Editing a minibinder against glucosamine 6-phosphate N-acetyltransferase

The target is glucosamine 6-phosphate N-acetyltransferase: MSPACGMLLDETPLFEPALLQELDWSSKTVSFSPPISPSQPGEGLVLRPLCTADFNRGFYKVLSQLTTVGDVTPEQFIKKFEHMKKTGDYYVIVVEDTNLGQIVATATLITEHKFIHSCAKRGRVEEVVVSDVCRGKQLGKLLVSTLTLLSKKLDCYKITLECAPKNVAFYTKFSYSASDETYMQCRFFD

The starting binder has 66 residues: MRRPRDIARFPADNPDFRLYRRVRAEIYEMYRRMSRNGGRFSEADYAVYQELLRRASELRRRLQLQ

All structures and binding effects described here are computed, not measured.

The first step is Gly39→Asn/Leu53→Ala. The binder's loop residue Gly39 grazes target Ala18, Gln21 and Glu22, while Leu53, in its second helix, rests against target Glu11. Is this a predicted upgrade or downgrade for binding? A large downgrade. No reliable bound arrangement emerges, and the starting design stays. Alanine may be too short to reach Glu11, or the loop may need glycine's flexibility.

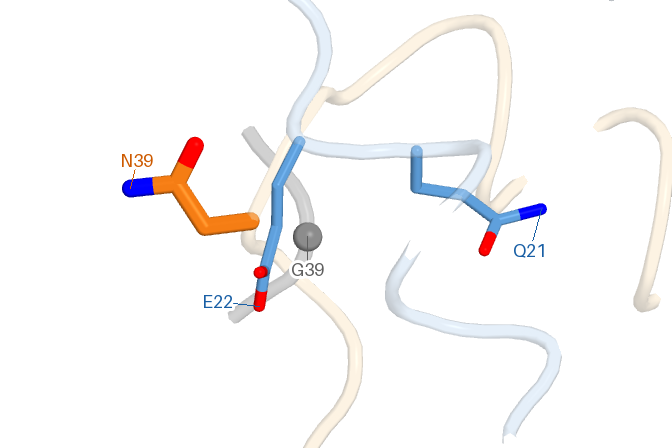
Gly39→Asn near target Gln21 and Glu22, with the old side chain gray, the new one orange and target residues blue. These views use one predicted model apiece and draw its polar contacts as dashes; the text goes by what most predictions agree on, which may be fewer bonds.

Arg32→Asn/Tyr49→Arg edits both binder helices, where Arg32 brushes target Ser39 and Tyr49 brushes target Pro13 and Pro17. Is the variant predicted to bind worse than the best design so far? Yes, far worse. It cannot be placed on the target with confidence, which the loss of such light contacts does not readily explain.

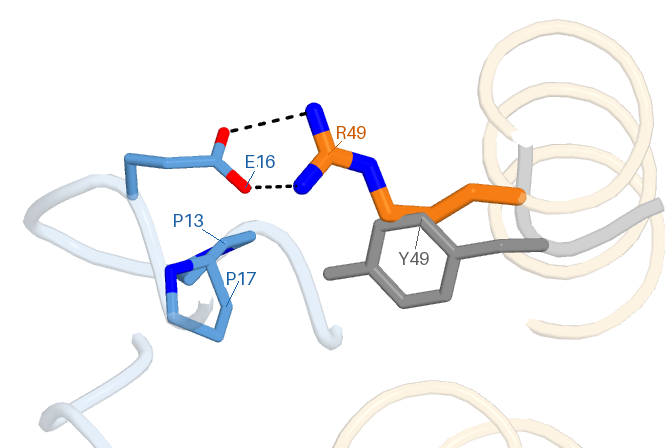
Tyr49→Arg near target Pro13, Glu16 and Pro17.

In Arg32→Thr/Arg61→Met, the first arginine only skims target Ser39 and the second has no lasting contact. Is the variant predicted to bind more tightly? No, less tightly. Neither new residue holds on to the target. Binder Met34 leaves target Gln21, though the backbone of binder Leu65 gains a hydrogen bond to target Asn56. Threonine suits helices poorly, which may contribute.

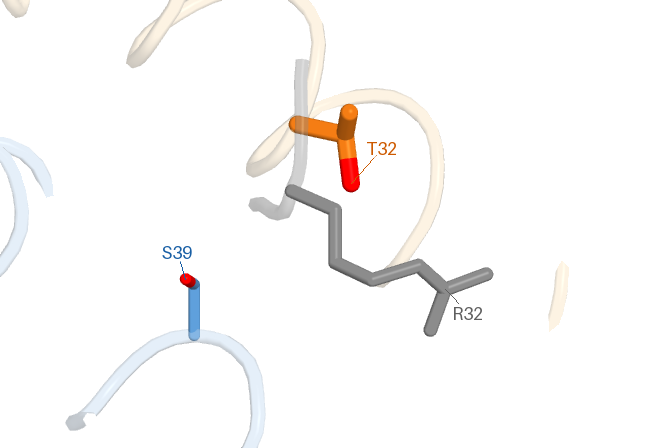
Arg32→Thr near target Ser39.

Ser57→Asn/Arg60→Leu alters the second helix. Ser57 just reaches target Asp10. Arg60 lies against target Leu9 and Ala53 and hydrogen-bonds to the Leu9 backbone, but sits near the like-charged target Arg57. How would these edits change predicted engagement? They strengthen it, and both are carried forward.

The binder shifts. Its Asn57 nestles against target Asp10 and Glu11, hydrogen-bonding to Thr12 and the Glu11 backbone, and its Leu60 rests on target Asp10. Binder Gln64 now meets target Leu8 and bonds to the Leu9 backbone. The longer amide seems to suit this polar loop, and removing a positive charge may relieve repulsion, though the effects cannot be separated.

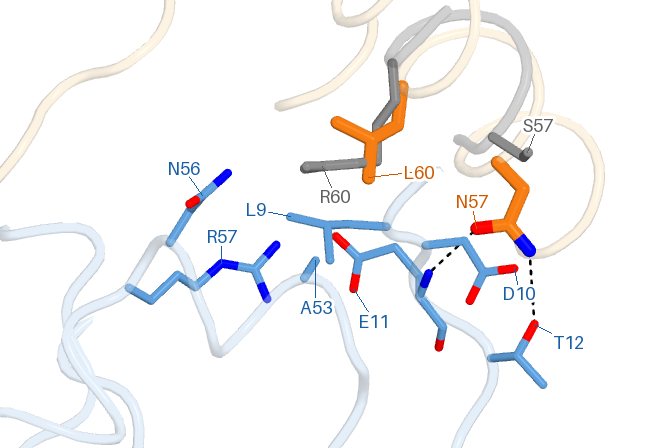
Arg60→Leu and Ser57→Asn near target Leu9, Asp10, Glu11, Thr12 and Arg57.

Ser35→Thr/Tyr49→Met/Asn57→Tyr/Leu65→Val changes four contacts. Ser35 touches target Gln21 and hydrogen-bonds to Ser39, Tyr49 lies on target Pro17, Asn57 makes the bonds just described, and Leu65 meets target Leu8. Does the variant outperform the best design so far in predicted binding? No, it falls far short, with no dependable pose. A bulky tyrosine probably cannot reproduce asparagine's close hydrogen bonds, but any of the four edits could contribute.

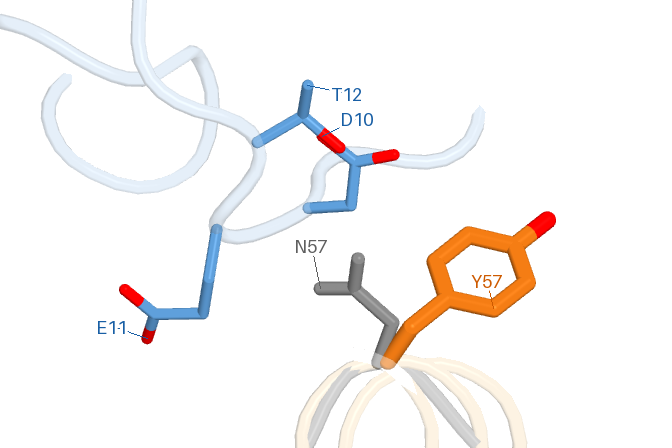
Asn57→Tyr, overlaid on the earlier pose, near target Asp10, Glu11 and Thr12.

With Met34→Phe/Gln64→Lys, the old methionine touches target Gln21, and the glutamine lies along target Leu8 and Leu9, bonding to the latter's backbone. Might poorer binding be expected? Yes, much poorer. Phe34 still reaches Gln21, and Lys64 keeps the hydrogen bond but stops pressing against either leucine. A charge may be unwelcome beside these greasy residues, although the contacts change little for so large a drop.

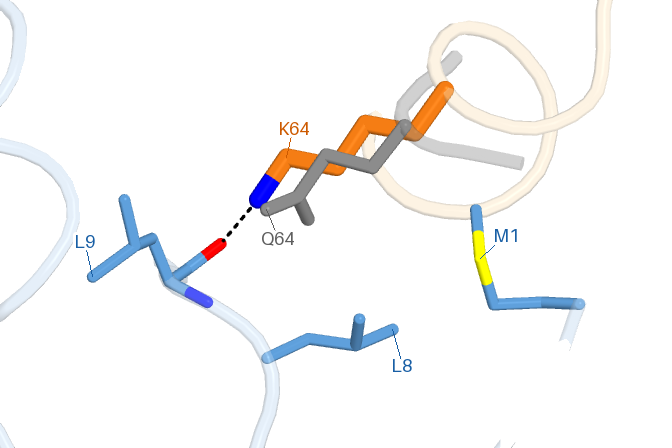
Gln64→Lys near target Met1, Leu8 and Leu9.

Ile7→Leu/Gln64→Leu replaces Ile7, which grazes target Asn56 from the binder's N-terminal loop, and the glutamine that holds target Leu8 and Leu9. Is the prediction an upgrade or a downgrade? A downgrade. Leu7 settles against target Asn56 and Arg57, but Leu64 only brushes target Leu9 and Asn56. Leucine's side chain cannot hydrogen-bond, a loss that may outweigh the added contact.

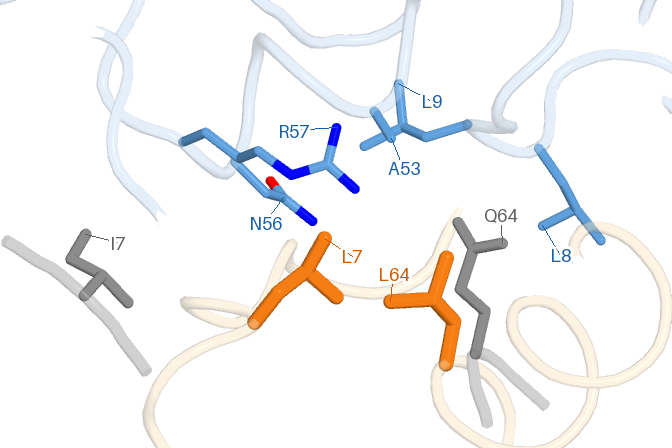
Gln64→Leu and Ile7→Leu near target Leu8, Leu9, Asn56 and Arg57.

Leu60→Pro/Gln64→Thr edits the second helix where Leu60 rests on target Asp10 and Gln64 on target Leu8 and Leu9. Is predicted binding worse than for the best design so far? Yes, by a wide margin. Neither replacement keeps a steady contact, the binder moves, and its Tyr28 loses target Arg48. Proline likely disrupts the helix, and threonine may be too short to reach.

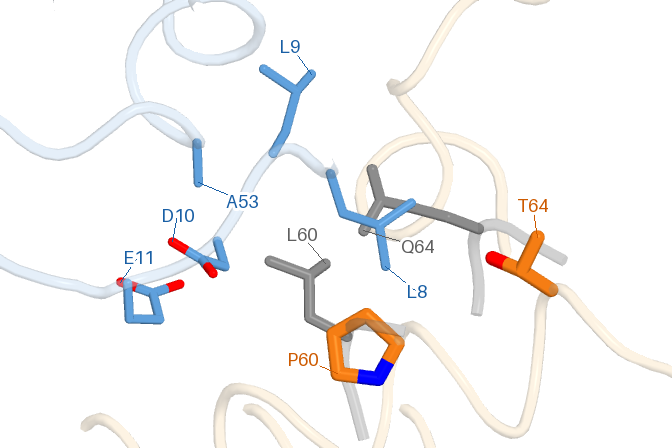
Leu60→Pro and Gln64→Thr near target Leu8, Leu9 and Asp10.

In Met1→Arg/Arg5→Ala/Ser35→Ala/Gln64→Leu, Met1 lies against target Val69 and Asp71, and Arg5 skims target Lys61. Ser35 touches target Gln21 and bonds to Ser39, while Gln64 holds the two target leucines. Is tighter binding predicted? No, it is about as tight, and the edits are not kept. Arg1 makes no lasting contact, but the Ala5 backbone hydrogen-bonds to target Asn56. Ala35 and Leu64 still touch target Gln21 and Leu9 respectively, without their side-chain hydrogen bonds. Gains and losses may cancel.

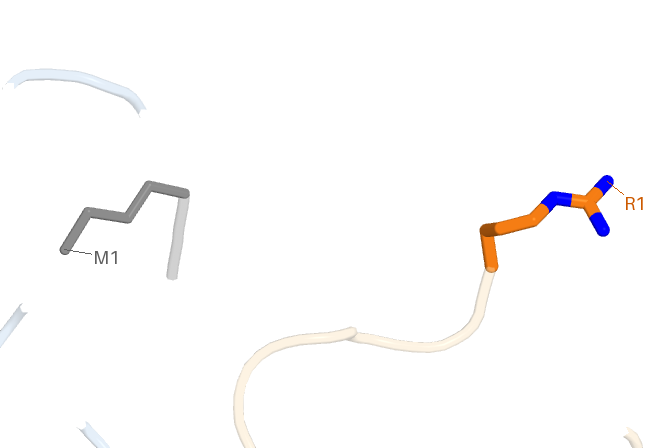
Met1→Arg, with the old binder overlaid on the new pose and no target residue close enough to draw.

Tyr28→Phe/Ser35→Ala removes two hydroxyls from the first helix. Tyr28 lies on target Val46, Arg48 and Thr98 and hydrogen-bonds to Arg48 and Glu96. Ser35 touches target Gln21 and bonds to Ser39. What happens to predicted engagement? It strengthens, and both edits are kept.

Phe28 stays on target Val46 and Thr98, Ala35 stays on target Gln21, and binder Arg24 comes to lie against target Glu11. The lost hydrogen bonds may barely have repaid the cost of taking those hydroxyls out of water. Alanine also favors a helix.

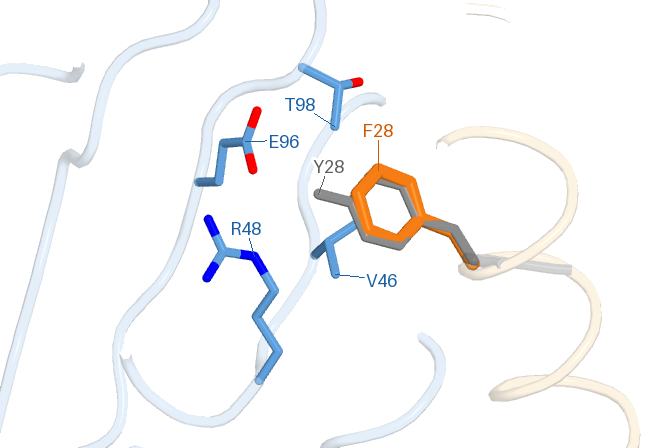
Tyr28→Phe near target Val46, Arg48, Glu96 and Thr98.

Arg3→Met/Arg5→Glu/Asp6→Asn/Arg61→Gln mostly concerns the N-terminal loop. Arg3 has no stable partner, Arg5 and Asp6 brush target Asn56, and Arg61, in the second helix, touches target Leu8. Is the variant predicted to outperform the best design so far? Yes, and all four edits carry forward.

Met3 finds target Phe55, while Glu5 rests on target Lys61 and forms a backbone-to-backbone hydrogen bond with Gly58. Asn6 stays peripheral, and Gln61 keeps target Leu8. Elsewhere, binder Phe28 gains target Glu96, binder Tyr31 gains target Arg48, and binder Arg32 bonds to the backbone of target Leu45, though binder Met34 leaves target Ala18 and Gln21. A nonpolar partner for phenylalanine and less positive charge near lysine plausibly help, but no edit is isolated.

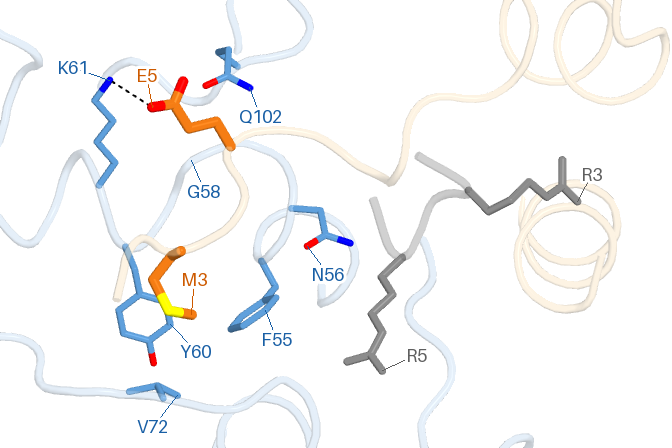
Arg5→Glu and Arg3→Met near target Phe55, Asn56, Gly58 and Lys61, with the old binder overlaid on the new pose.

Arg36→Ala/Gln64→Leu replaces a loop arginine that grazes target Ser39 and the glutamine bonded to the backbone of target Leu9. Should poorer binding be expected? Yes, it should be poorer. Ala36 loses touch, Leu64 scarcely reaches Leu9, and the binder shifts. Its Asn6 gains backbone bonds to target Arg57 and Gly58, but its Phe28 and Tyr31 lose target Glu96 and Arg48. The new loop contacts apparently do not make up for the losses along the helices.

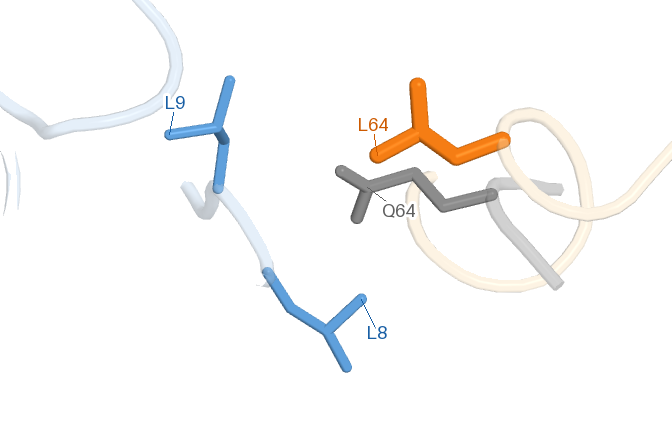
Gln64→Leu near target Leu8 and Leu9.

For Ile7→Leu/Leu65→Phe, the old residues lie against target Asn56 and Leu8 respectively. Is this an upgrade or a downgrade in predicted binding? A downgrade. Leu7 adds a backbone bond with target Asn56 and contact with Arg57, and Phe65 reaches target Met1 as well as Leu8. However, the pose moves, and binder Phe28, Arg32 and Met34 lose target Glu96, Leu45 and Pro17 respectively, while gaining contacts only around target Ala18 and Gln21. Extra contact at the binder's ends may unseat its first helix.

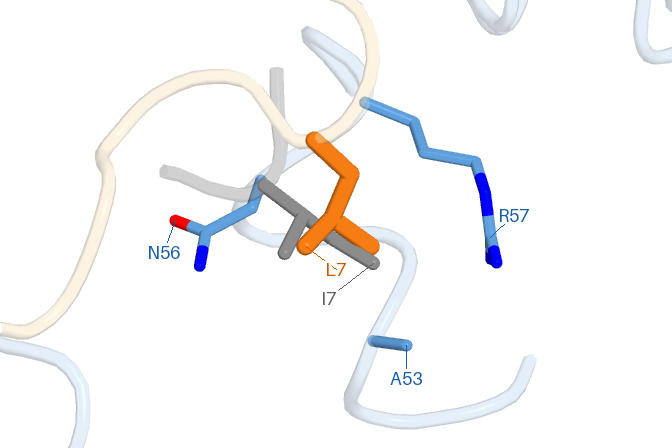
Ile7→Leu near target Ala53, Asn56 and Arg57.

Arg2→Glu/Pro4→His/Glu5→Asp/Arg36→Gln edits only loops. Arg2 has no steady contact, Pro4 skims target Phe55 and Asn56, Glu5 holds target Gly58 and Lys61, and Arg36 skims target Ser39. Is the variant predicted to bind worse? No, comparably, and the best design so far stays. Glu2 remains free, Gln36 still skims Ser39, and Asp5 lets go. His4 meets target Tyr60, however, and binder Ala8 takes over target Asn56 from binder Ile7. The N-terminal loop seems able to trade one set of contacts for another.

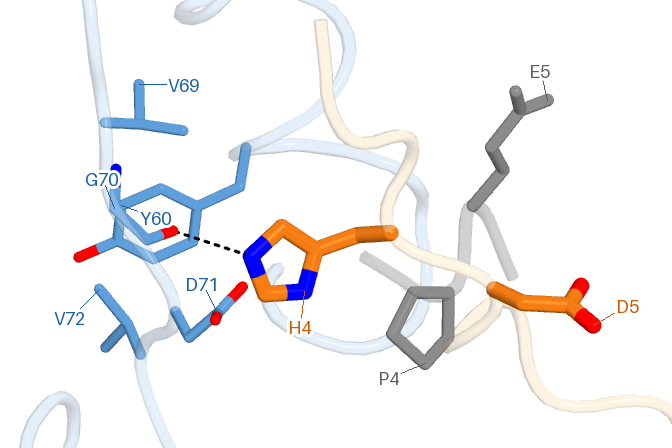
Pro4→His and Glu5→Asp near target Tyr60, Val69 and Asp71, with the old binder overlaid on the new pose.

Ile7→Leu/Gln64→Leu returns on the current design, where Ile7 rests on target Asn56 and Gln64 holds target Leu8 and Leu9. Is tighter binding predicted here? No, weaker. Leu7 adds target Arg57 and a backbone bond with Asn56, while Leu64 hardly meets target Leu9. Binder Gln61 takes up the bond to the Leu9 backbone, but the pose shifts and the first helix loses target Leu45, Arg48 and Glu96. Replacing that bond from another position appears insufficient.

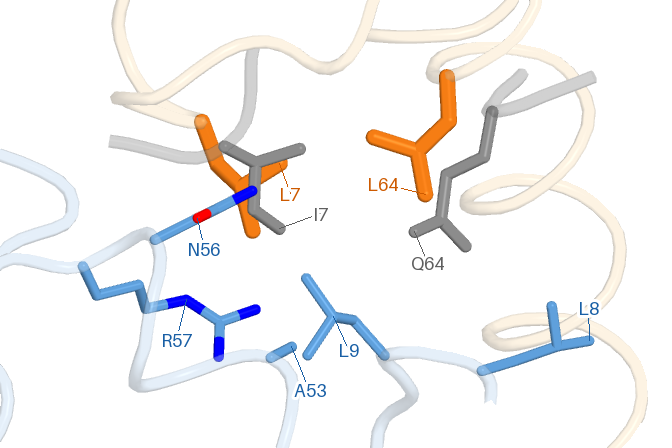
Ile7→Leu and Gln64→Leu near target Leu8, Leu9, Asn56 and Arg57.

In Arg24→Ile/Arg36→Gly/Tyr46→Val/Asn57→Tyr, Arg24 forms salt bridges with target Glu11 and Glu96, despite the nearby target Arg48 and Arg57. Arg36 brushes target Ser39, Tyr46 hydrogen-bonds to target Glu16, and Asn57 bonds to target Glu11 and Thr12. How would predicted engagement change? It weakens sharply, and no trustworthy pose remains. Stripping polar partners from three target glutamates at once is a likely cause, though the blame cannot be divided.

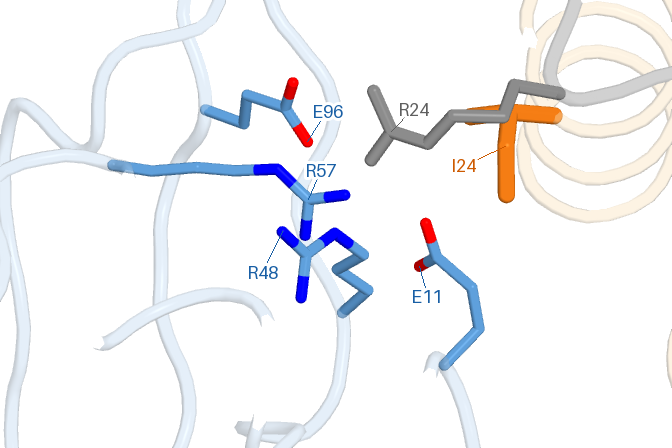
Arg24→Ile, overlaid on the earlier pose, near target Glu11, Arg48, Arg57 and Glu96.

Tyr31→Arg/Gln64→Arg replaces the ring lying against target Pro17 and Arg48 and the amide beside target Leu8 and Leu9. Does the variant outperform the best design so far in predicted binding? No, it does far worse and has no convincing placement. Arg31 would bring a like charge to target Arg48, and Arg64 a charge to two leucines, so either may be responsible.

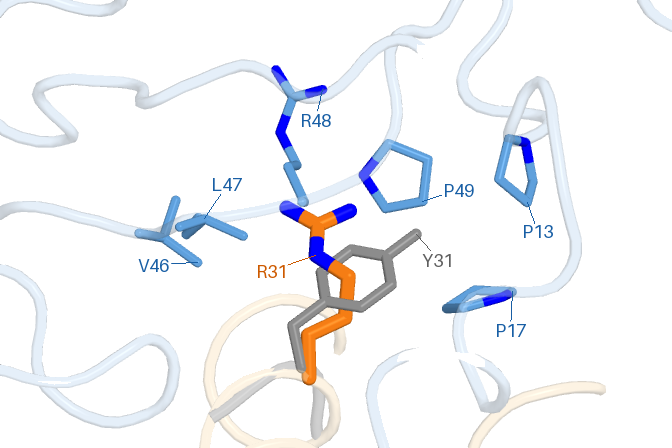
Tyr31→Arg, overlaid on the earlier pose, near target Pro17, Val46 and Arg48.

The best design overall carries Arg3→Met/Arg5→Glu/Asp6→Asn/Tyr28→Phe/Ser35→Ala/Ser57→Asn/Arg60→Leu/Arg61→Gln. It has a confidently modelled interface and is predicted to bind far better than the start.

Its sequence is: MRMPENIARFPADNPDFRLYRRVRAEIFEMYRRMARNGGRFSEADYAVYQELLRRANELLQRLQLQ

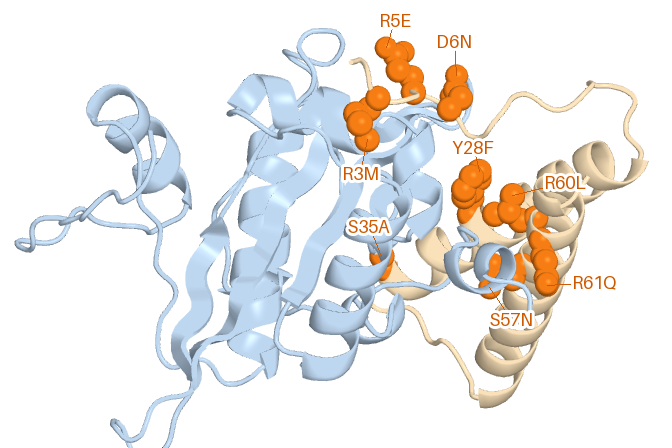
The final complex, with the target pale blue, the binder pale orange and side chains that differ from the start as orange spheres.

What does this target want from a binder? Edits always came in groups, so single-position preferences are inferences. On the binder's first helix, the predictions favor Arg24 between target Glu11 and Glu96, with Tyr20 also bonding to that Glu11. They favor aromatic rings at 28 and 31, against target Val46, Thr98, Pro17 and Arg48, along with arginine at 32 and a small alanine at 35.

On the second helix, they favor binder Tyr46 and Tyr49 facing target Glu16 and Pro17. Along the target's loop from Leu8 to Thr12, they favor leucines at binder positions 53, 60 and 65, and neutral amides at 57, 61 and 64, with Asn57 and Gln64 bonding to the target backbone. The binder's N-terminal loop looks more adaptable, with Met3 by target Phe55 and Glu5 by target Lys61 as one favored arrangement.

The predictions discourage positive charge at binder positions 31, 60 and 64, tyrosine at 57, leucine at 7, proline within the second helix, and added contacts at the ends that come at the first helix's expense.